How does a small protein hold on to a surface that is part grease and part charge? The site here, on a virulence factor domain-containing protein from Cellvibrionales, set aromatic and aliphatic side chains among acidic and basic ones, spread over helices, strands and a loop. The binder, a nanobody, had to meet them with its loops CDR1, CDR2 and CDR3. Every structure and verdict that follows came from computation, with no affinity measured.

The target sequence was: MQKIEVFWRDIPAQILVKSGRVRGKVLLTHRFQAAIDRAAMRAGKGSSDDYLQDWRRVTSTIEGEGSPQALAQQFADAVEAAYSDADIKQLVAAKGLRVASA

The starting nanobody was: QVQLQESGGGLVQPGGSLRLSCTASESLVMILRYGWYRQISGKERELVARIRGSNLFIDYSDSVKGRFTITRDNTKNTVYLQMNSLKRGDTAVYYCNANILSDADIDEIWGQGTQVTVSS

Predicted structure:
Amino acid sequence: MQKIEVFWRDIPAQILVKSGRVRGKVLLTHRFQAAIDRAAMRAGKGSSDDYLQDWRRVTSTIEGEGSPQALAQQFADAVEAAYSDADIKQLVAAKGLRVASA
Amino acid sequence: QVQLQESGGGLVQPGGSLRLSCTASESLVMILRYGWYRQISGKERELVARIRGSNLFIDYSDSVKGRFTITRDNTKNTVYLQMNSLKRGDTAVYYCNANILSDADIDEIWGQGTQVTVSS
């Protein structure tokens, strides 16, 4: 079973879980979508081609119980819980890039 | 599957105005960018205007700057093209276009087009 996490730079946007032909999909909530818009503005990504180039995916093999949709929702809930509003503001200020822990 | 539906085309006199609308069929996708393109008879399809994520990142072709305005209503999944001071040279089929984030992929989708005719 595969989990696919979609990001704009380091800002999460979507979780997809695939098992054979069955798929589950969850978009992260509005605060992440608005953060991507604001981070792209701060990064000077006025050209549409530059904006589209920074979308990326991270794929991993997972094991889990339940349907792909239930797993996608669980992963999305975990992301929502892991990011405070302050964490999102920091990502926006850093133009969508995570600052390495020092 | 996401579909774009254009409306608002028609016949108008030179100097007149029209407003085109384009609505996306699903709310469960993220629309990364809308665009309006046109095809003048006998010519290749050309960009008219595009807008991404917010009303802050807008591009216009030089031929429509100052006359056309693109706006986006995210609550309705709709993009508009306000066309003022229309000229006979604006006669074309106008197409709505979007880049979307669907199933972890970025796809490009096109509407079926709406005819705009500017004649006296």

Residues were numbered sequentially along each chain, without an antibody numbering scheme. All mutations were in the binder, and each variant was built on the running best, initially the starting nanobody.

## Variant 1: Leu32 and Asp103

With Leu32 to Ile in CDR1 and Asp103 to Glu in CDR3, the variant was predicted to perform far worse than the running best. Leu32 had rested against the target's Leu52 and Trp55, while Asp103 had formed salt bridges with its Arg23 and Lys25. Both mutations looked conservative, yet the model could no longer place the nanobody reliably, leaving no new contacts to interpret.

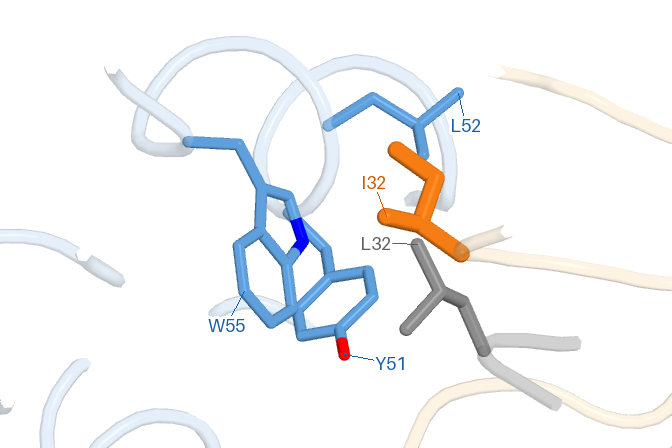
Leu32 to Ile is shown near target Tyr51, Leu52 and Trp55, with the old side chain gray, the new one orange and target residues blue. In every panel, a dashed line is a polar contact in that particular model; the discussion ignores those that don't recur across predictions.

## Variant 2: Asp103

With only Asp103 to Glu in place, predicted binding fell. Glutamate kept the salt bridge to the target's Arg23 but lost Lys25, and binder residues 101 and 102 let go of target Gln14. The charge was unchanged, so the extra methylene probably spoiled the fit. The steeper fall in variant 1 suggested that Ile32 had added a cost there.

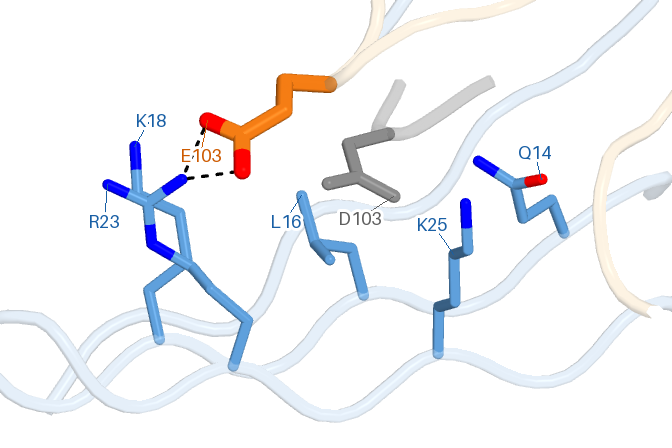
Asp103 to Glu is shown with target Gln14, Arg23 and Lys25.

## Variant 3: Asp105 and Ile106

Asp105 to Gly and Ile106 to Ser, both in CDR3, sharply reduced predicted engagement. Asp105 had paired with the target's Arg57, and Ile106 had leaned on its Trp55. No trustworthy complex emerged, and the loss of the charge could not be separated from the loss of the hydrophobic side chain.

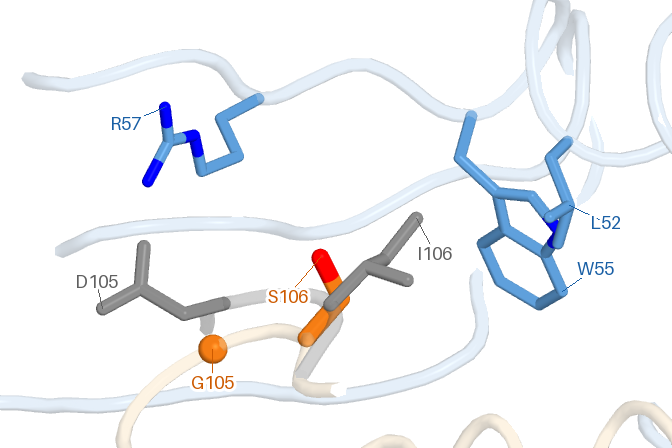
Asp105 to Gly and Ile106 to Ser are overlaid on the earlier design's pose, beside target Leu52, Trp55 and Arg57.

## Variant 4: Ser102 and Asp105

The model suggested that Ser102 to Ile with Asp105 to Thr left binding about the same. Position 102 gave up a backbone hydrogen bond to target Gln14, and Thr105 only grazed target Arg57. New contacts elsewhere, including binder Ala104 against target Leu16, may have compensated.

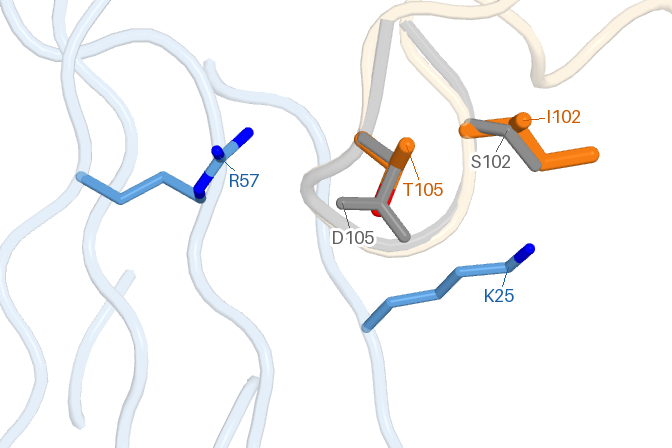
Ser102 to Ile and Asp105 to Thr are shown with target Lys25 and Arg57.

## Variant 5: Asp105

The Asp105 to Trp variant was predicted to perform on par with the running best. Tryptophan lay against the target's Arg57 in place of the salt bridge, and binder Ser102 lost its bond to target Gln14. Neither polar link appeared essential, which cast suspicion on Ser106, or on glycine's flexibility, in variant 3.

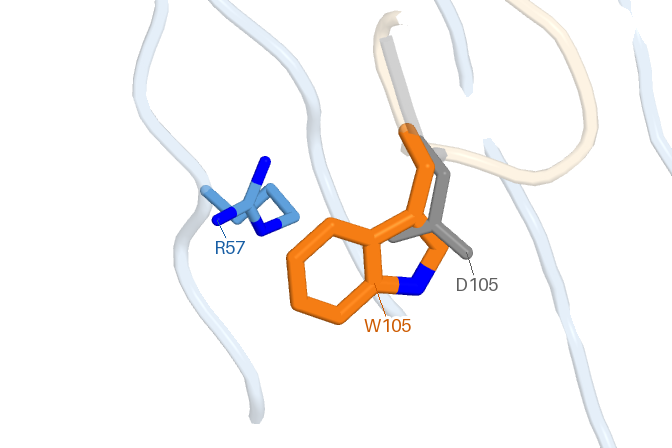
Asp105 to Trp is shown beside target Arg57.

## Variant 6: Arg33 and Arg52

With Arg33 to Ile in CDR1 and Arg52 to Ile in CDR2, predicted binding rose, and this became the running best. Arg33 had touched only the target's Ser48, whereas Ile33 also reached Tyr51 and Leu52. Ile52 kept the contact with target Tyr51 and added Ser47. Neither arginine had made a salt bridge, so compact hydrophobic groups plausibly suited this helix better, though the credit belonged to the pair.

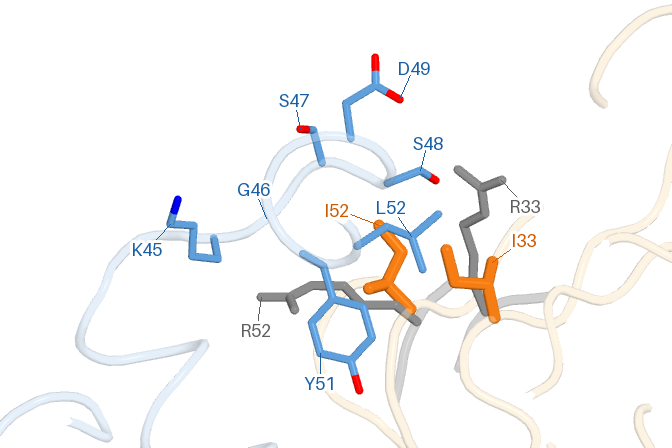
Arg33 to Ile and Arg52 to Ile are shown with target Ser47, Ser48, Tyr51 and Leu52.

## Variant 7: Ser54 and Asp103

Ser54 to Pro in CDR2, together with Asp103 to Glu, greatly reduced predicted engagement. Ser54 had hydrogen-bonded to the target's Asp37 through both backbone and side chain; proline, with no amide hydrogen or hydroxyl, merely touched it. Glu103 again lost target Lys25, so both loops gave up polar contacts.

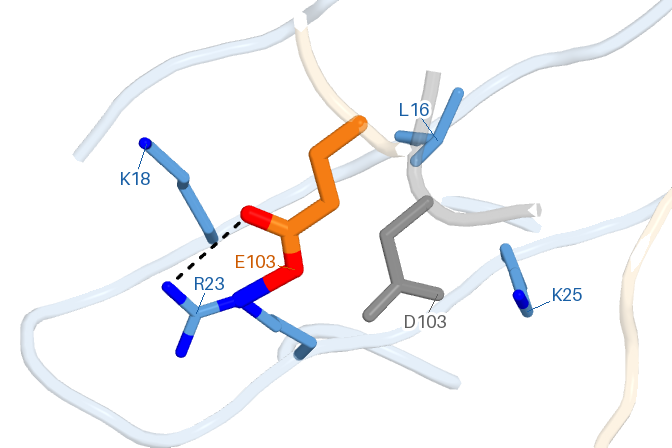
Asp103 to Glu is shown with target Leu16, Arg23 and Lys25.

## Variant 8: Leu32 and Asp103

The model suggested that Leu32 to Ile with Asp103 to Arg loosened binding considerably. Ile32 still met the target's Leu52 and Trp55. Arg103, however, replaced the salt bridges with a positive charge close to target Arg23, and CDR3 lost backbone bonds to target Gln14. Repulsion was a likely contributor.

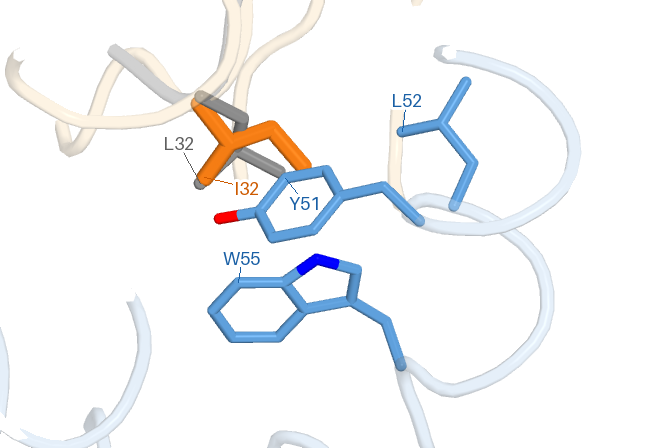
Leu32 to Ile is shown against target Tyr51, Leu52 and Trp55.

## Variant 9: Leu32 and Asp103

The variant carrying Leu32 to Tyr and Asp103 to Tyr was predicted to perform far worse. Tyr32 extended to the target's Tyr51, but binder Ile33 lost that same contact. Tyr103 lay against target Leu16 and Arg23 without any salt bridge. Aromatic bulk apparently did not make up for the missing charge.

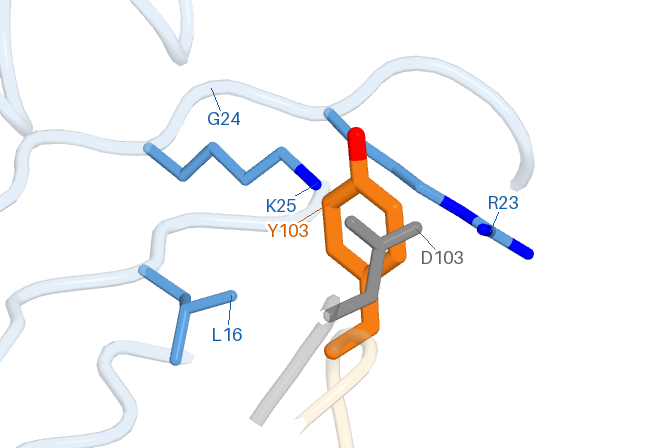
Asp103 to Tyr is shown with target Leu16, Arg23 and Lys25.

## Variant 10: Ser102 and Asp103

With Ser102 to Leu and Asp103 to Lys, predicted binding fell steeply. Leu102 lost the backbone bond to the target's Gln14 and only brushed Lys25, while Lys103 brought like charge up to target Arg23. Binder Ala104 also slipped from target Ile4, Gln14 and Leu16. Since position 102 had tolerated isoleucine, the reversed charge was the stronger suspect.

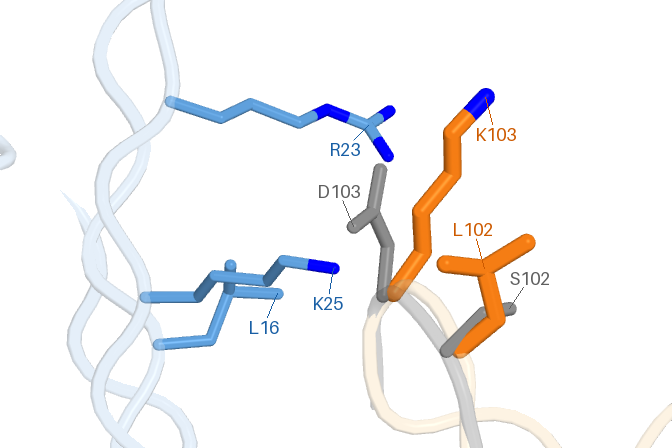
Ser102 to Leu and Asp103 to Lys are shown with target Leu16, Arg23 and Lys25.

## Variant 11: Leu32 and Ile52

Leu32 to Val and Ile52 to Leu reduced predicted engagement by a wide margin. The shorter Val32 held the target's Trp55 but no longer reached its Leu52. The new leucine at binder position 52 kept target Ser47 and Tyr51 and added Ser48, while binder Ala104 lost its backbone bond to target Arg57. These modest shifts did not fully explain so large a drop.

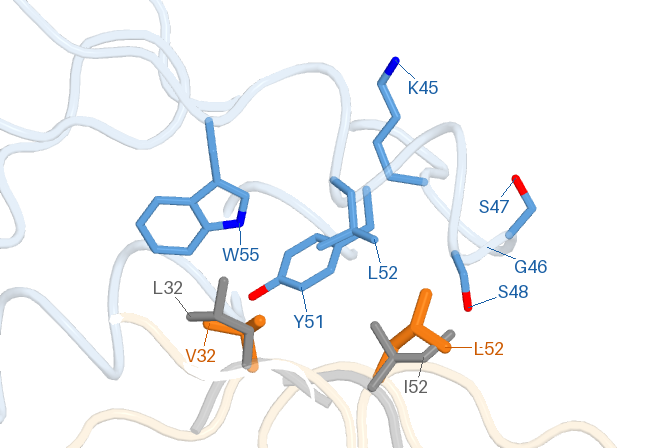
Leu32 to Val and Ile52 to Leu are shown with target Ser47, Ser48, Tyr51, Leu52 and Trp55.

## Variant 12: Val29 and Ile33

The model suggested that Val29 to Phe with Ile33 to Arg, both in CDR1, loosened binding. Position 29 hardly met the target before or after. The restored arginine hydrogen-bonded to target Ser48 but abandoned Tyr51 and Leu52, consistent with hydrophobic contact being worth more here, although Phe29 could not be cleared.

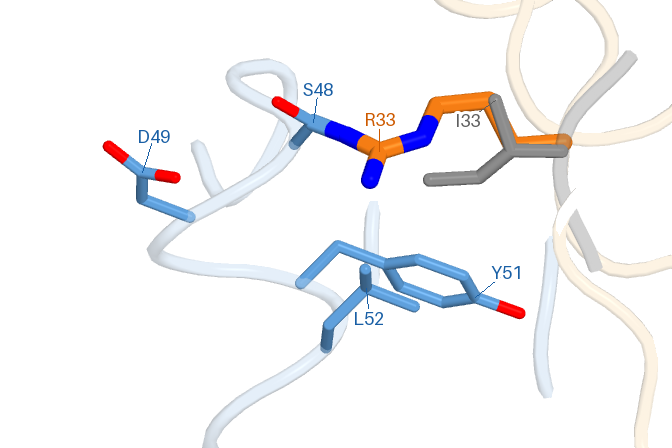
Ile33 to Arg is shown with target Ser48, Tyr51 and Leu52.

## Variant 13: Ser54

The Ser54 to Leu variant was predicted to perform better, and it became the running best. Leucine gave up the hydroxyl's bond to the target's Asp37, but kept the backbone bond and settled against Gln33 and Asp37. Binder Asn55 and Leu56 gained backbone bonds to Asp37 as well. This lone mutation seemed to seat CDR2 more snugly on the helix, with the main chain satisfying the carboxylate.

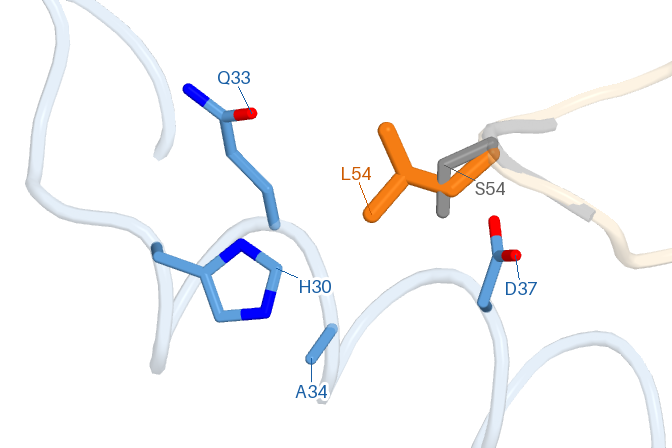
Ser54 to Leu is shown with target His30, Gln33, Ala34 and Asp37.

## Variant 14: Leu56 and Asp103

With Leu56 to Pro in CDR2 and Asp103 to Pro, predicted binding dropped sharply. Leu56 had bonded to the target's Asp37 through its backbone and covered Ala40, Met41 and Tyr51; proline only touched Asp37. Pro103 forfeited the salt bridges, and new backbone bonds to target Arg57 evidently did not offset the combined losses.

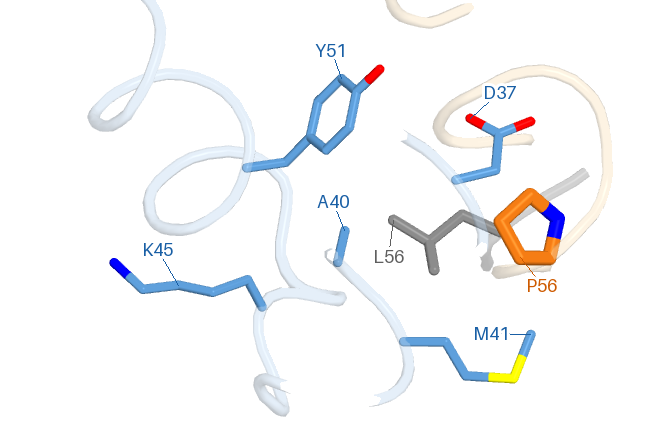
Leu56 to Pro is shown with target Asp37, Ala40, Met41 and Tyr51.

## Variant 15: Met30 and Phe57

Met30 to Leu in CDR1 and Phe57 to Ser in CDR2 improved predicted engagement, and both were carried forward. Leu30 kept methionine's contacts with the target's Leu27, Gln33 and Trp55. Where Phe57 had rested on target Gly46, serine hydrogen-bonded to its backbone, and binder Leu56 moved against it too. A small polar group may have suited that loop, or leucine's lower flexibility may have helped; neither was tested alone.

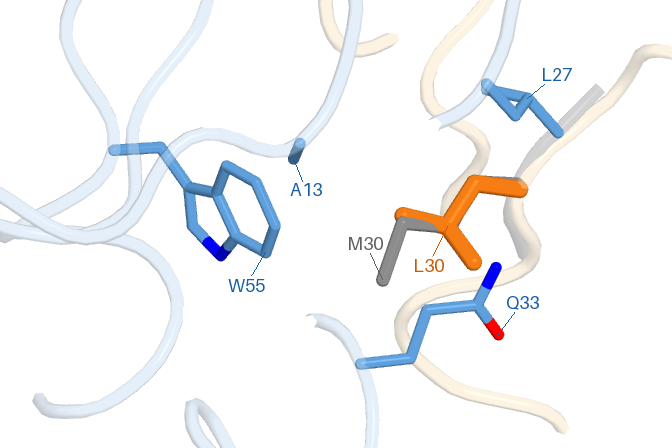
Met30 to Leu is shown with target Leu27, Gln33 and Trp55.

## Variant 16: Ile33 and Leu54

The model suggested that Ile33 to Trp with Leu54 to Thr loosened binding greatly. Trp33 kept the target's Ser48 but lost its Leu52, as did binder Leu32. Thr54 regained a side-chain bond to target Asp37 while surrendering contact with Gln33 and Ala34. As in variant 13, nonpolar contact seemed preferable to a hydroxyl there, though the bulky tryptophan could also have been responsible.

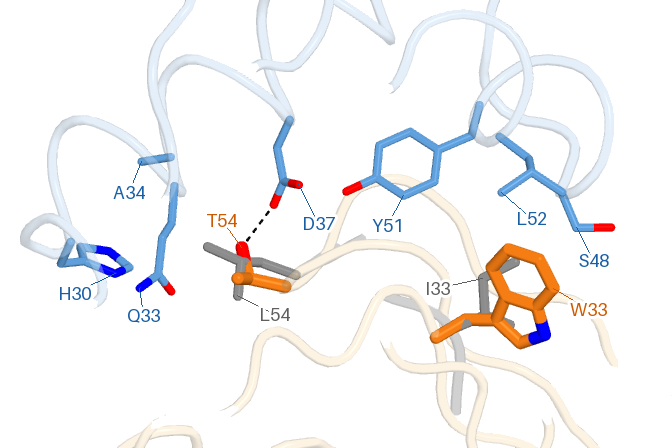
Ile33 to Trp and Leu54 to Thr are shown with target Gln33, Ala34, Asp37, Ser48 and Leu52.

## Variant 17: Arg50 and Asn55

The variant with Arg50 to Lys and Asn55 to Glu, both in CDR2, was predicted to match the running best and was not kept. Lys50 hydrogen-bonded to the target's Ser48, which arginine had only skimmed, while binder Ser57 lost its bond to target Gly46. Position 55 held target Asp37 through its backbone, which probably explained why even an acid was tolerated.

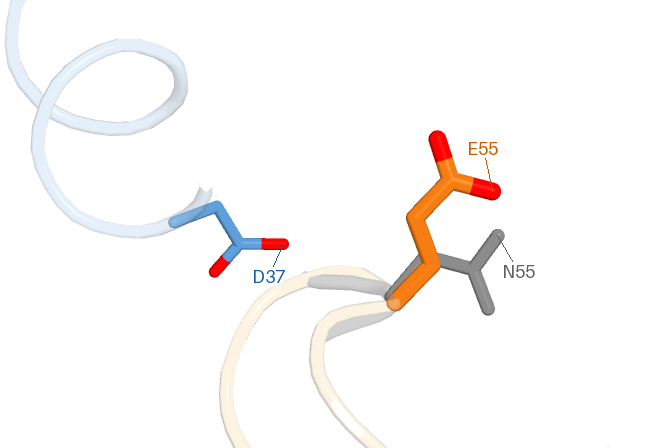
Asn55 to Glu is shown beside target Asp37.

## Variant 18: Leu32 and Asp103

With Leu32 to Phe and Asp103 to Leu, predicted binding fell. Phe32 preserved the contacts with the target's Leu52 and Trp55. Leu103 traded its salt bridges for nonpolar contact with target Leu16, Lys18 and Arg23. Binder Glu26 picked up target Lys25, perhaps softening the loss.

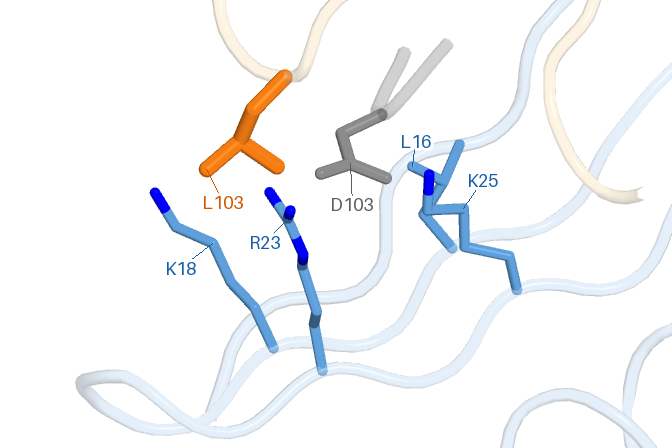
Asp103 to Leu is shown with target Leu16, Lys18, Arg23 and Lys25.

## Variant 19: Ile52 and Asn55

Ile52 to Tyr and Asn55 to Arg strongly reduced predicted engagement. Ile52 had nestled among the target's Ser47, Ser48 and Tyr51, but tyrosine touched only Ser47, and binder Ile33 lost target Ser48. Arg55 kept the backbone bond to target Asp37 without forming a salt bridge. An oversized ring at position 52 was the likelier cause, though it was not isolated.

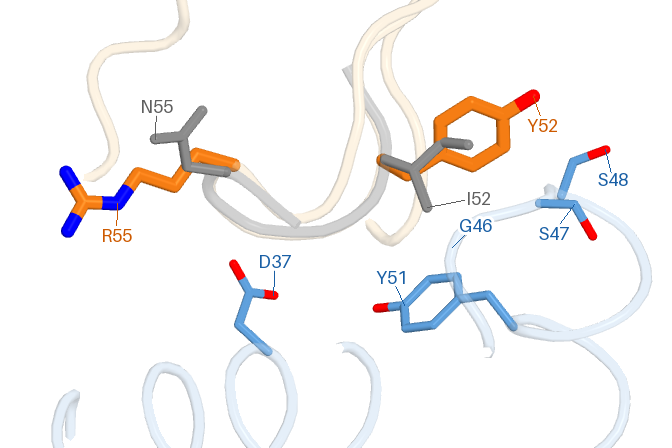
Ile52 to Tyr and Asn55 to Arg are shown with target Asp37, Ser47, Ser48 and Tyr51.

## The resulting design

The overall best was variant 15, which combined Met30 to Leu, Arg33 to Ile, Arg52 to Ile, Ser54 to Leu and Phe57 to Ser. It was predicted to bind far better than the starting nanobody, with a confidently modelled interface.

Its sequence was: QVQLQESGGGLVQPGGSLRLSCTASESLVLILIYGWYRQISGKERELVARIIGLNLSIDYSDSVKGRFTITRDNTKNTVYLQMNSLKRGDTAVYYCNANILSDADIDEIWGQGTQVTVSS

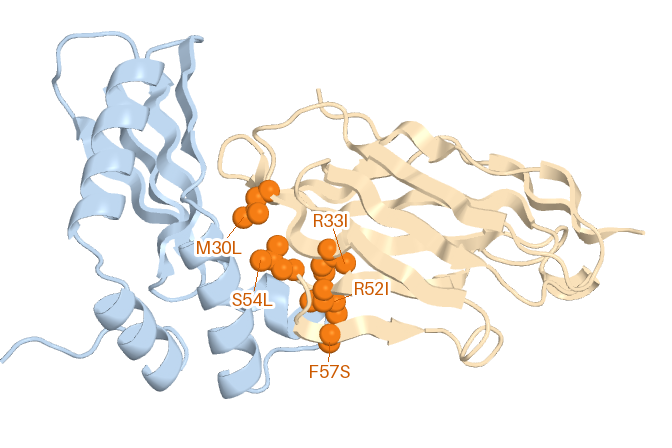
The whole final complex is shown with the target pale blue, the binder pale orange and side chains that differ from the start as orange spheres.

So what did this target want? Around its Tyr51, Leu52 and Trp55, the predictions favored medium-sized aliphatic side chains: leucine at binder positions 30 and 32, and isoleucine at 33, 52 and 106. Variants with aromatic rings at 32, 33 or 52 fared worse, as did some subtle aliphatic swaps, though always alongside another mutation.

At the target's Asp37, the predictions favored backbone hydrogen bonds from binder positions 54 to 56, with leucines at 54 and 56 covering the helix and no proline at either. The best design also offered Ser57 to the backbone of target Gly46.

On the target's strands, binder Leu101 and Ala104 supplied close contact, and the predictions favored aspartate at 103, bridging target Arg23 and Lys25. Every variant that replaced it did worse, even with glutamate alone, and positive charge there was something to avoid. Binder positions 50, 55, 102 and 105 left more room for a different side chain.